The binder covers a largely hydrophobic patch between helices of its target, the ribonucleoside-diphosphate reductase alpha chain/ribonucleoside-triphosphate reductase from Alkalibacterium. Loops and charged side chains line the edges.

Target sequence: MTGVGFKATKKTLRNLTDIRTNTTLLHSEYKPVPVEKRLENTKVVKMENGYAKIYVGDSKEGWVESLAEYLNLLTKVENEDIHTIKISYNSVRPEGERLKTFGGTASGPAPLQEMFAGIDNVLKNKVDPYLDPIETDDKGYGSVRPVHILDIGNLIGANVVVGGKRIF

The starting design is a 77-residue minibinder: MTEEKRRVLRELRRFVRRQRRELRRLDREGGDDDEEADEEEAALILNILIARIFIGTLDTDPEAARKAREFLESFEQ

This is the structural model for those sequences.
Amino acid sequence: MTGVGFKATKKTLRNLTDIRTNTTLLHSEYKPVPVEKRLENTKVVKMENGYAKIYVGDSKEGWVESLAEYLNLLTKVENEDIHTIKISYNSVRPEGERLKTFGGTASGPAPLQEMFAGIDNVLKNKVDPYLDPIETDDKGYGSVRPVHILDIGNLIGANVVVGGKRIF
Amino acid sequence: MTEEKRRVLRELRRFVRRQRRELRRLDREGGDDDEEADEEEAALILNILIARIFIGTLDTDPEAARKAREFLESFEQ
């Protein structure tokens, strides 16, 4: 019994939990760390002055964790003081590195960067501004609808699964 | 936390474990040009994200338990 894809998500989830749409997303300059210092799992550090930094882990689970932690910063009440989220890709293996399985080469961090930028655009009504715009309340929370969830799913497929080919 | 919320939490955690297991299976068996497998993988990732949002908001969103149950029920049919 596997997930039923985007159709089941669309049919059963009229509205997801409200998500803040008023945060700034920043991408750190890519400065890869030495192999022995690469994180396998994603790490999040909340900093003073409303900043949080996500250090993306160099694994598929780490990439999924980075998406989950990004959304936790936008949905959990304990994170309401976070106004800027910065994502570091320094643990992600660089483009061209040999993959152990199947003999291909790594995509590097670019597909993840594009995915996060795309999700940010969805939340800020930059994808289809005239179609089902997210209405943000005076506290910065917007109701994400099935069309937005579908857009996010397509970004995952295009950038993490297909666009990155064989990232790990 | 109420007994209802505790039950939903257990179900969400079990659901996430099933999605993760299937994701690992696809990673081992998937090919580079298998569009159907790629779509399934993206869906599994999205399902995990949605479930984790519900897990994180059960105590603060009064509708989260209801929404989570509806979400989970769609996979039982």
């Amino acid at each position: 019994m596997t997930g039923v894809g985007f159709k089941a998500t669309k049919k059963t989830l009229r509205n997801l939990t409200d998500i803040r749409t008023n945060t700034t997303l920043l991408h750190s300059e890519y400065k890869p760390v030495p192999v022995e210092k690469r994180l396998e799992n994603t790490k999040v550090v909340k900093m003073e002055n409303g900043y949080a930094k996500i250090y993306v882990g160099d694994s598929k689970e780490g990439w999924v964790e980075s998406l989950a932690e990004y959304l936790n910063l936008l949905t959990k009440v304990e994170n309401e003081d976070i106004h800027t989220i910065k994502i570091s890709y320094n643990s992600v293996r660089p483009e061209g590195e040999r993959l152990k399985t199947f003999g291909g080469t790594a995509s590097g961090p670019a597909p993840l960067q594009e995915m996060f930028a795309g999700i940010d655009n969805v939340l800020k009504n930059k994808v289809d501004p005239y179609l089902d715009p997210i209405e943000t309340d005076d506290k910065g929370y917007g109701s994400v609808r099935p069309v937005h969830i579908l857009d996010i799913g397509n970004l995952i497929g295009a950038n993490v699964v297909v666009g990155g080919k064989r990232i790990f | 936390m109420t007994e209802e919320k505790r039950r939903v939490l257990r179900e969400l955690r079990r659901f996430v474990r099933r999605q993760r297991r299937e994701l690992r299976r696809l990673d081992r068996e998937g090919g580079d040009d298998d569009e159907e497998a790629d779509e399934e993988e993206a869906a599994l990732i999205l399902n995990i994200l949605i479930a984790r949002i519900f897990i994180g908001t059960l105590d603060t969103d009064p509708e989260a338990a209801r929404k989570a149950r509806e979400f989970l029920e769609s996979f039982e049919q």

Its second helix lays I45, L46, L49 and I53 across a strip that includes the target's V64, I156, L67 and L71. All structures and binding effects here come from computation, and none was measured in an experiment. Each step mutates the template, meaning the best design so far. Mutated residues always belong to the binder, and the residues they touch belong to the target.

## Step 1: a loop and helix 2

G31→P alters a loop residue with no stable contact, while I53→V trims a side chain resting on L16 and L71. Predicted binding is greatly improved, and this becomes the template. V53 keeps both partners and adds T17 and T75, while P31 just grazes K165. A smaller side chain may seat the helix better, and proline may stiffen the loop.

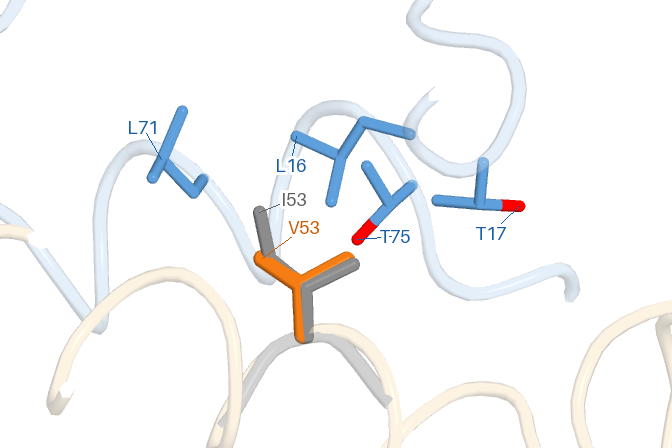
I53→V beside L16, T17, L71 and T75, with the old side chain gray, the new one orange and target residues blue. Dashes in these pictures mark polar contacts in a single prediction; some don't hold up in repeat predictions, and the text doesn't count them.

## Step 2: helices 2 and 3

I45→H replaces a residue packed against V64 and I156, and F71→I one that skims T9. The pair is predicted to destabilize the complex severely, so the template stays. No reliable pose emerges, plausibly because polar histidine suits those greasy neighbors poorly.

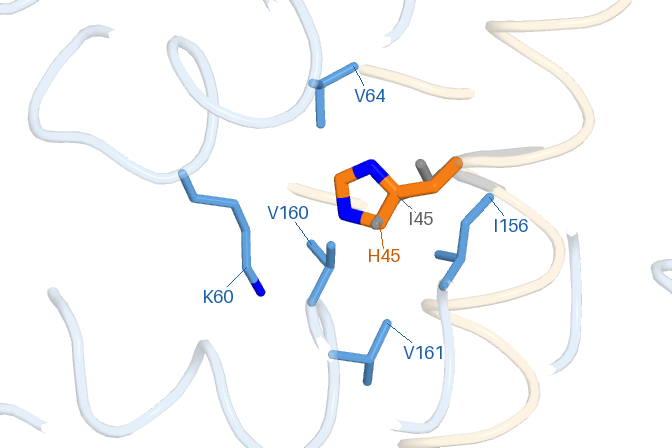
I45→H, overlaid on the template's pose, near V64, I156 and V160.

## Step 3: two charged residues

R52→Y removes an arginine that lies on A68 and pairs with E69; E76→F changes a residue with no lasting contact. This variant comes out far behind in the prediction and is dropped. The model cannot place it confidently. Either new ring could be responsible.

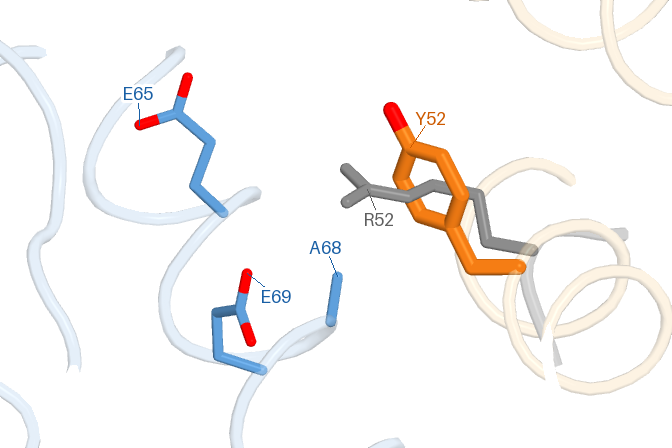
R52→Y near E65, A68 and E69.

## Step 4: around L16

V53→L and F54→D change two residues touching L16. With them come R20→L, at a salt bridge to E61, and D61→Q, at a hydrogen bond to T17. By the model, the result is much less likely to bind, and it is discarded. With no dependable pose, one guess is that aspartate is costly beside hydrophobic L16.

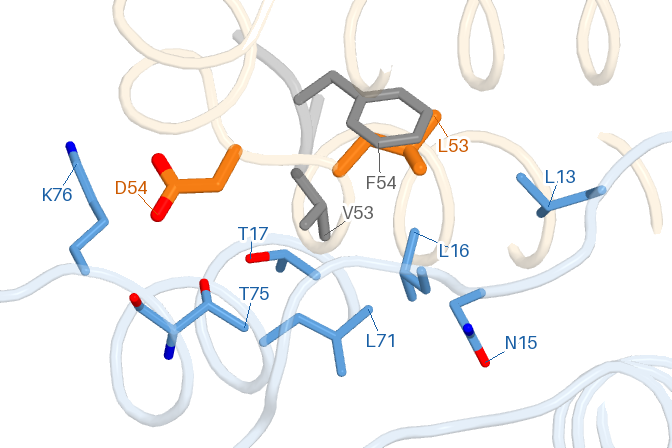
V53→L and F54→D, overlaid on the template's pose, near L16, T17 and L71.

## Step 5: the loop and helix 2 again

P31→Q and D32→Y alter loop residues with little or no contact. A42→F enlarges a residue grazing G153, I156, G157 and V161, and I50→L reshapes one touching L13 and L16. Predicted binding is sharply reduced, leaving the template in place. The pose is uncertain, but phenylalanine may lack room so near the target's helix.

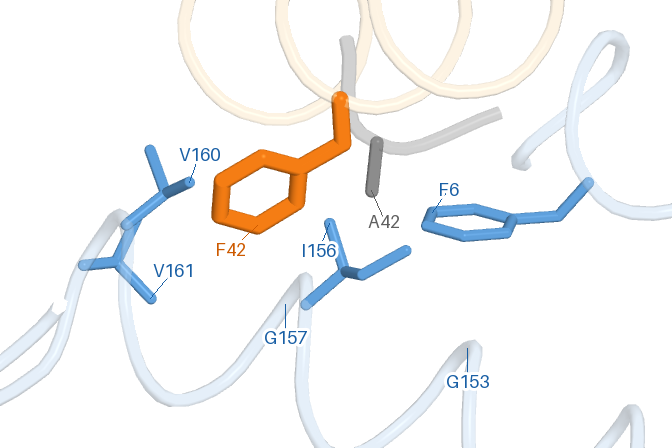
A42→F facing G153, I156, G157 and V161.

## Step 6: four larger side chains

A43→I sits against G5 and F6, L46→Y against F6, I149 and I156, G56→W loosely by K76, and T60→Y against V77. The design is predicted to bind far worse and is set aside. It finds no convincing placement, perhaps because so much bulk holds the helix off the surface.

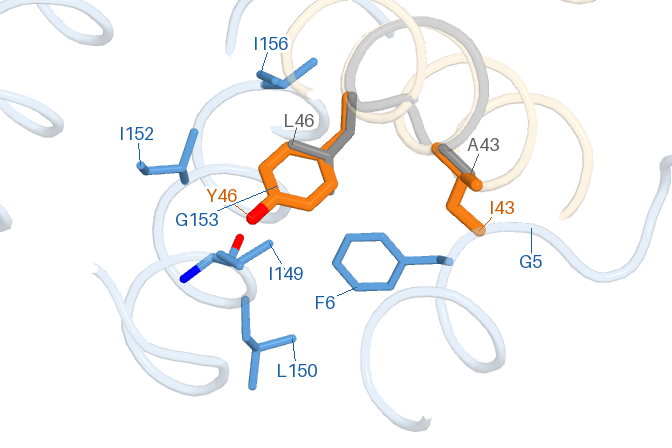
L46→Y and A43→I, overlaid on the template's pose, near F6, I149 and I156.

## Step 7: along the hydrophobic face

A43→S and L46→G revisit two residues touching F6, joined by L49→I, over L67 and A68, and F71→L, near T9. The prediction puts this set far behind, so the template holds. Its pose is unresolved. Glycine is a likely liability, since it removes leucine's packing and tends to weaken helices.

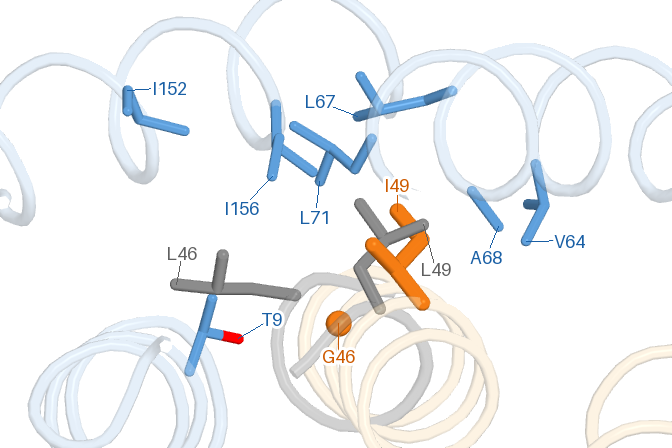
L49→I and L46→G near L67, A68 and I156.

## Step 8: positions 49 and 61

L49→V shortens the residue on L67 and A68, and D61→R reverses the charge of one hydrogen-bonded to T17. Together they are predicted to stabilize the complex, giving a new template. V49 adds L71, while R61 lies against T17 and Y141 and forms a salt bridge with D18. The binder also shifts, bringing its L46, N47 and I50 onto the target's R14. The gain may reflect this reseating as much as either side chain.

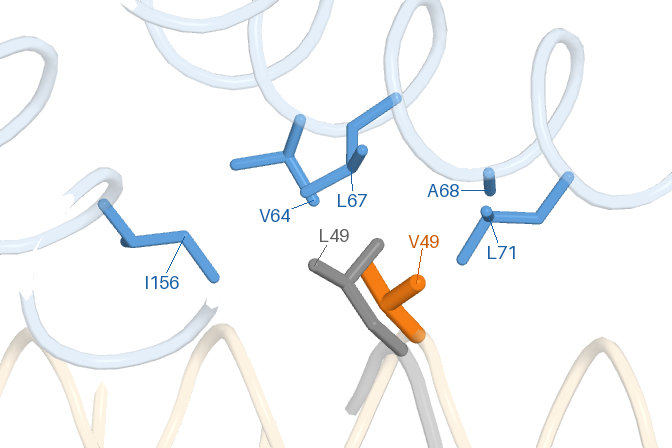
L49→V beside L67, A68 and L71.

## Step 9: two polar residues

D38→A changes a residue touching V161, and N47→Q lengthens the one hydrogen-bonded to R14. Predicted binding is essentially unchanged, and the template is kept. A38 still reaches V161, but Q47 has no regular partner. The R14 bond may be dispensable, or offset by new contacts from the binder's loop to G164 and R166.

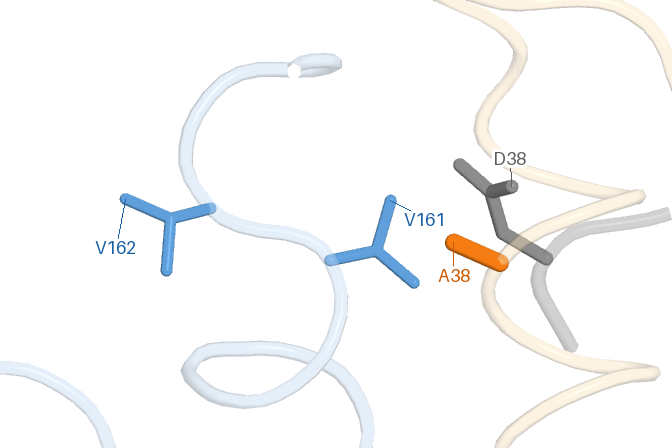
A38 replacing D38 beside V161 and V162.

## Step 10: two aspartates

E41→D shortens a residue that pairs with K60 and touches V161; N47→D puts a charge opposite R14. The variant comes out level in the prediction and is not adopted. D41 preserves both contacts, and D47 forms a salt bridge with R14. Such pairs may gain little when water competes for the charges.

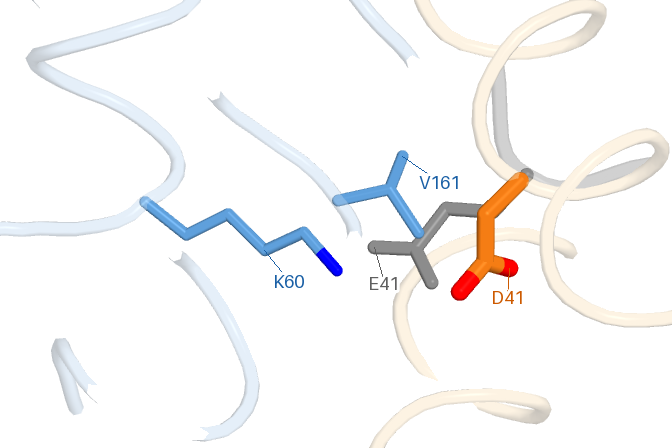
E41→D beside K60 and V161.

## Step 11: opposite edges

D38→N removes a charge beside V161, and T60→D adds one beside V77. The model finds binding about equally likely, so the template remains. Both contacts survive, and N38 adds a hydrogen bond to K165. These sites seem tolerant of small polar swaps.

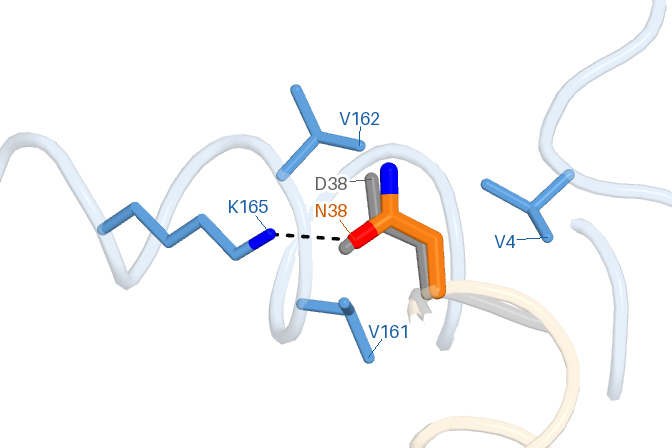
D38→N near V161, V162 and K165.

## Step 12: positions 61 and 75

R61→V replaces the arginine touching T17, D18 and Y141, and F75→D removes a ring from T12. Predicted binding hardly moves, and neither mutation is kept. V61 retains only T17, while D75 brushes K10, K11 and T12. The D18 salt bridge looks optional, though new contacts elsewhere with T9 and K11 may compensate.

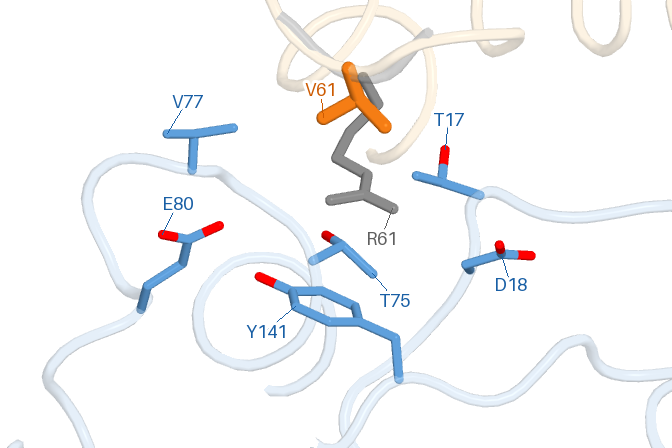
R61→V near T17, D18 and Y141.

## Step 13: across two helices

E41→P changes the partner of K60 and V161, and L46→I the residue nestled among F6, R14, I149 and I156. F71→Y sits by R14, and S74→D by T12 and L13. The combination is predicted to bind much worse and is rejected. The pose shifts: I46 keeps only F6 and I156, P41 touches V160, Y71 grazes T12, and D74 pairs with R14. Thinner packing and a proline within the helix are both plausible causes.

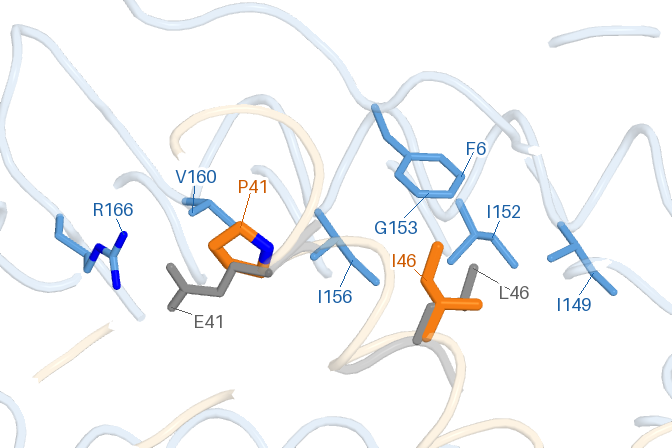
L46→I and E41→P near F6, I149, I156 and V160.

## Step 14: near E69 and D18

R52→D alters the residue on A68 and E69, while E63→M replaces one that bonds to D18's backbone despite their like charges. Predicted binding is reduced, so the template stands. D52 only skims A68 and N72, and M63 loses contact. Aspartate may be too short to cover A68, although the lost backbone bond could also matter.

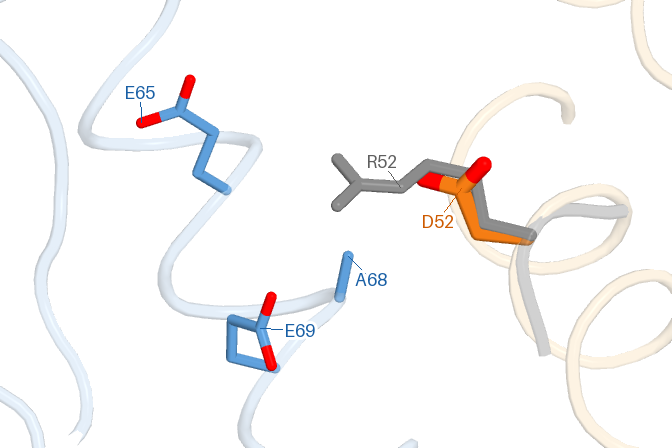
R52→D near E65, A68 and E69.

## Step 15: positions 27 and 46

D27→A removes a salt bridge to K60, and L46→S shrinks the leucine against F6, R14, I149 and I156. These mutations are predicted to destabilize the complex greatly and go no further. A27 has no steady partner, and S46 scarcely reaches I156. Serine probably leaves a hydrophobic hollow unfilled, though the lost salt bridge may contribute.

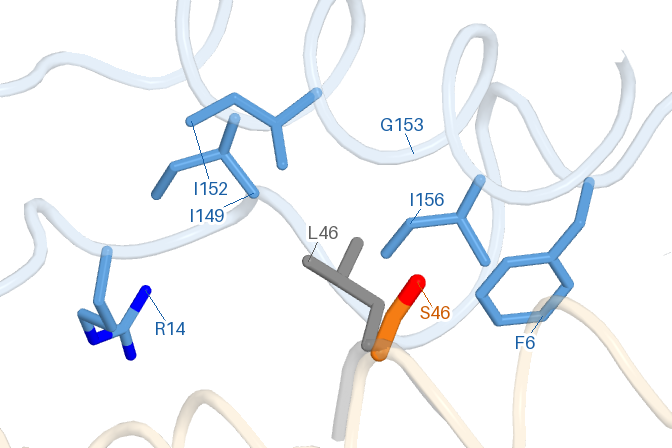
L46→S among F6, R14, I149 and I156.

## Step 16: the start of helix 2

G30→L changes a loop residue without steady contacts. D38→N, E39→A and E41→V remove acids touching V161, G5, and both K60 and V161, respectively. This design comes out ahead in the prediction and becomes the template. V41 and N38 pack against V160, and A39 loses contact. The target's R166 hydrogen-bonds to N38 and the backbones of L30 and P31. Hydrophobic cover and an anchored loop may share the credit; D38→N brought no clear gain in step 11.

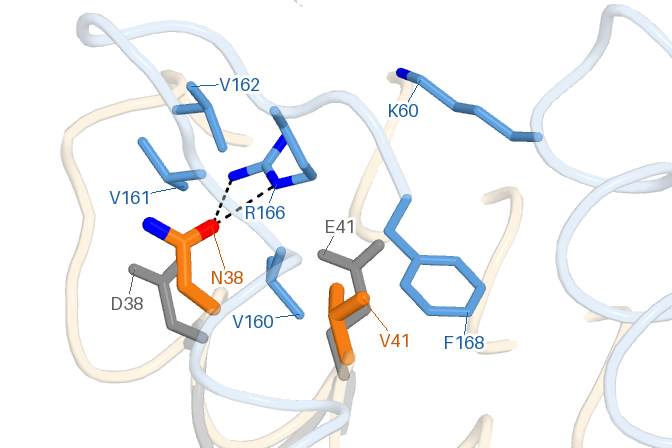
D38→N and E41→V near V160, V161 and R166.

## Step 17: positions 41 and 52

V41→I enlarges the residue on V160, and R52→E reverses the charge facing E69, beside A68. Predicted binding is about the same, so the template is retained. I41 adds a contact with R166, while E52 loses the salt bridge but stays on A68. Covering A68 may count for more than charge, although tyrosine's showing in step 3 suggests that size alone is no guarantee.

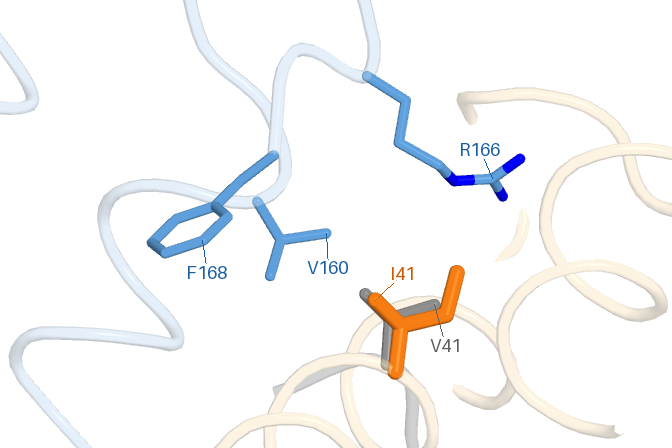
V41→I beside V160, R166 and F168.

## What the target wants

The best design comes from step 16 and is predicted to bind far better than the start. It carries G30→L, G31→P, D38→N, E39→A, E41→V, L49→V, I53→V and D61→R.

Its sequence: MTEEKRRVLRELRRFVRRQRRELRRLDRELPDDDEEANAEVAALILNIVIARVFIGTLDTRPEAARKAREFLESFEQ

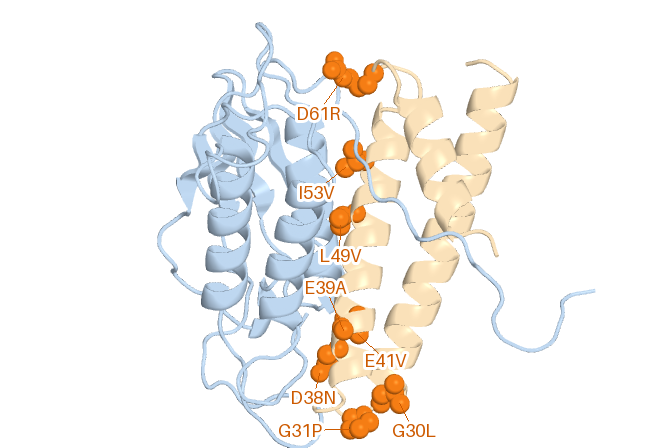
The final complex, with the target pale blue, the binder pale orange and side chains that differ from the start as orange spheres.

The predictions favor a hydrophobic face on the binder's second helix: I45 on V64 and I156, L46 against I149 and I156, and I50 and F54 on L16. Compact valines suit positions 49 and 53, beside the target's L71, and valine or isoleucine suits position 41, on V160. At the rim, the favored design anchors its loop to R166 and pairs D27 with K60. Binder positions 38, 47 and 61 accept several side chains, while 52 takes arginine or glutamate over A68.

The predictions argue against bulky additions, charges on the hydrophobic face, proline within the helix and replacing L46, for which every variant tried fell far behind. Because mutations always came in groups, these preferences remain inferences.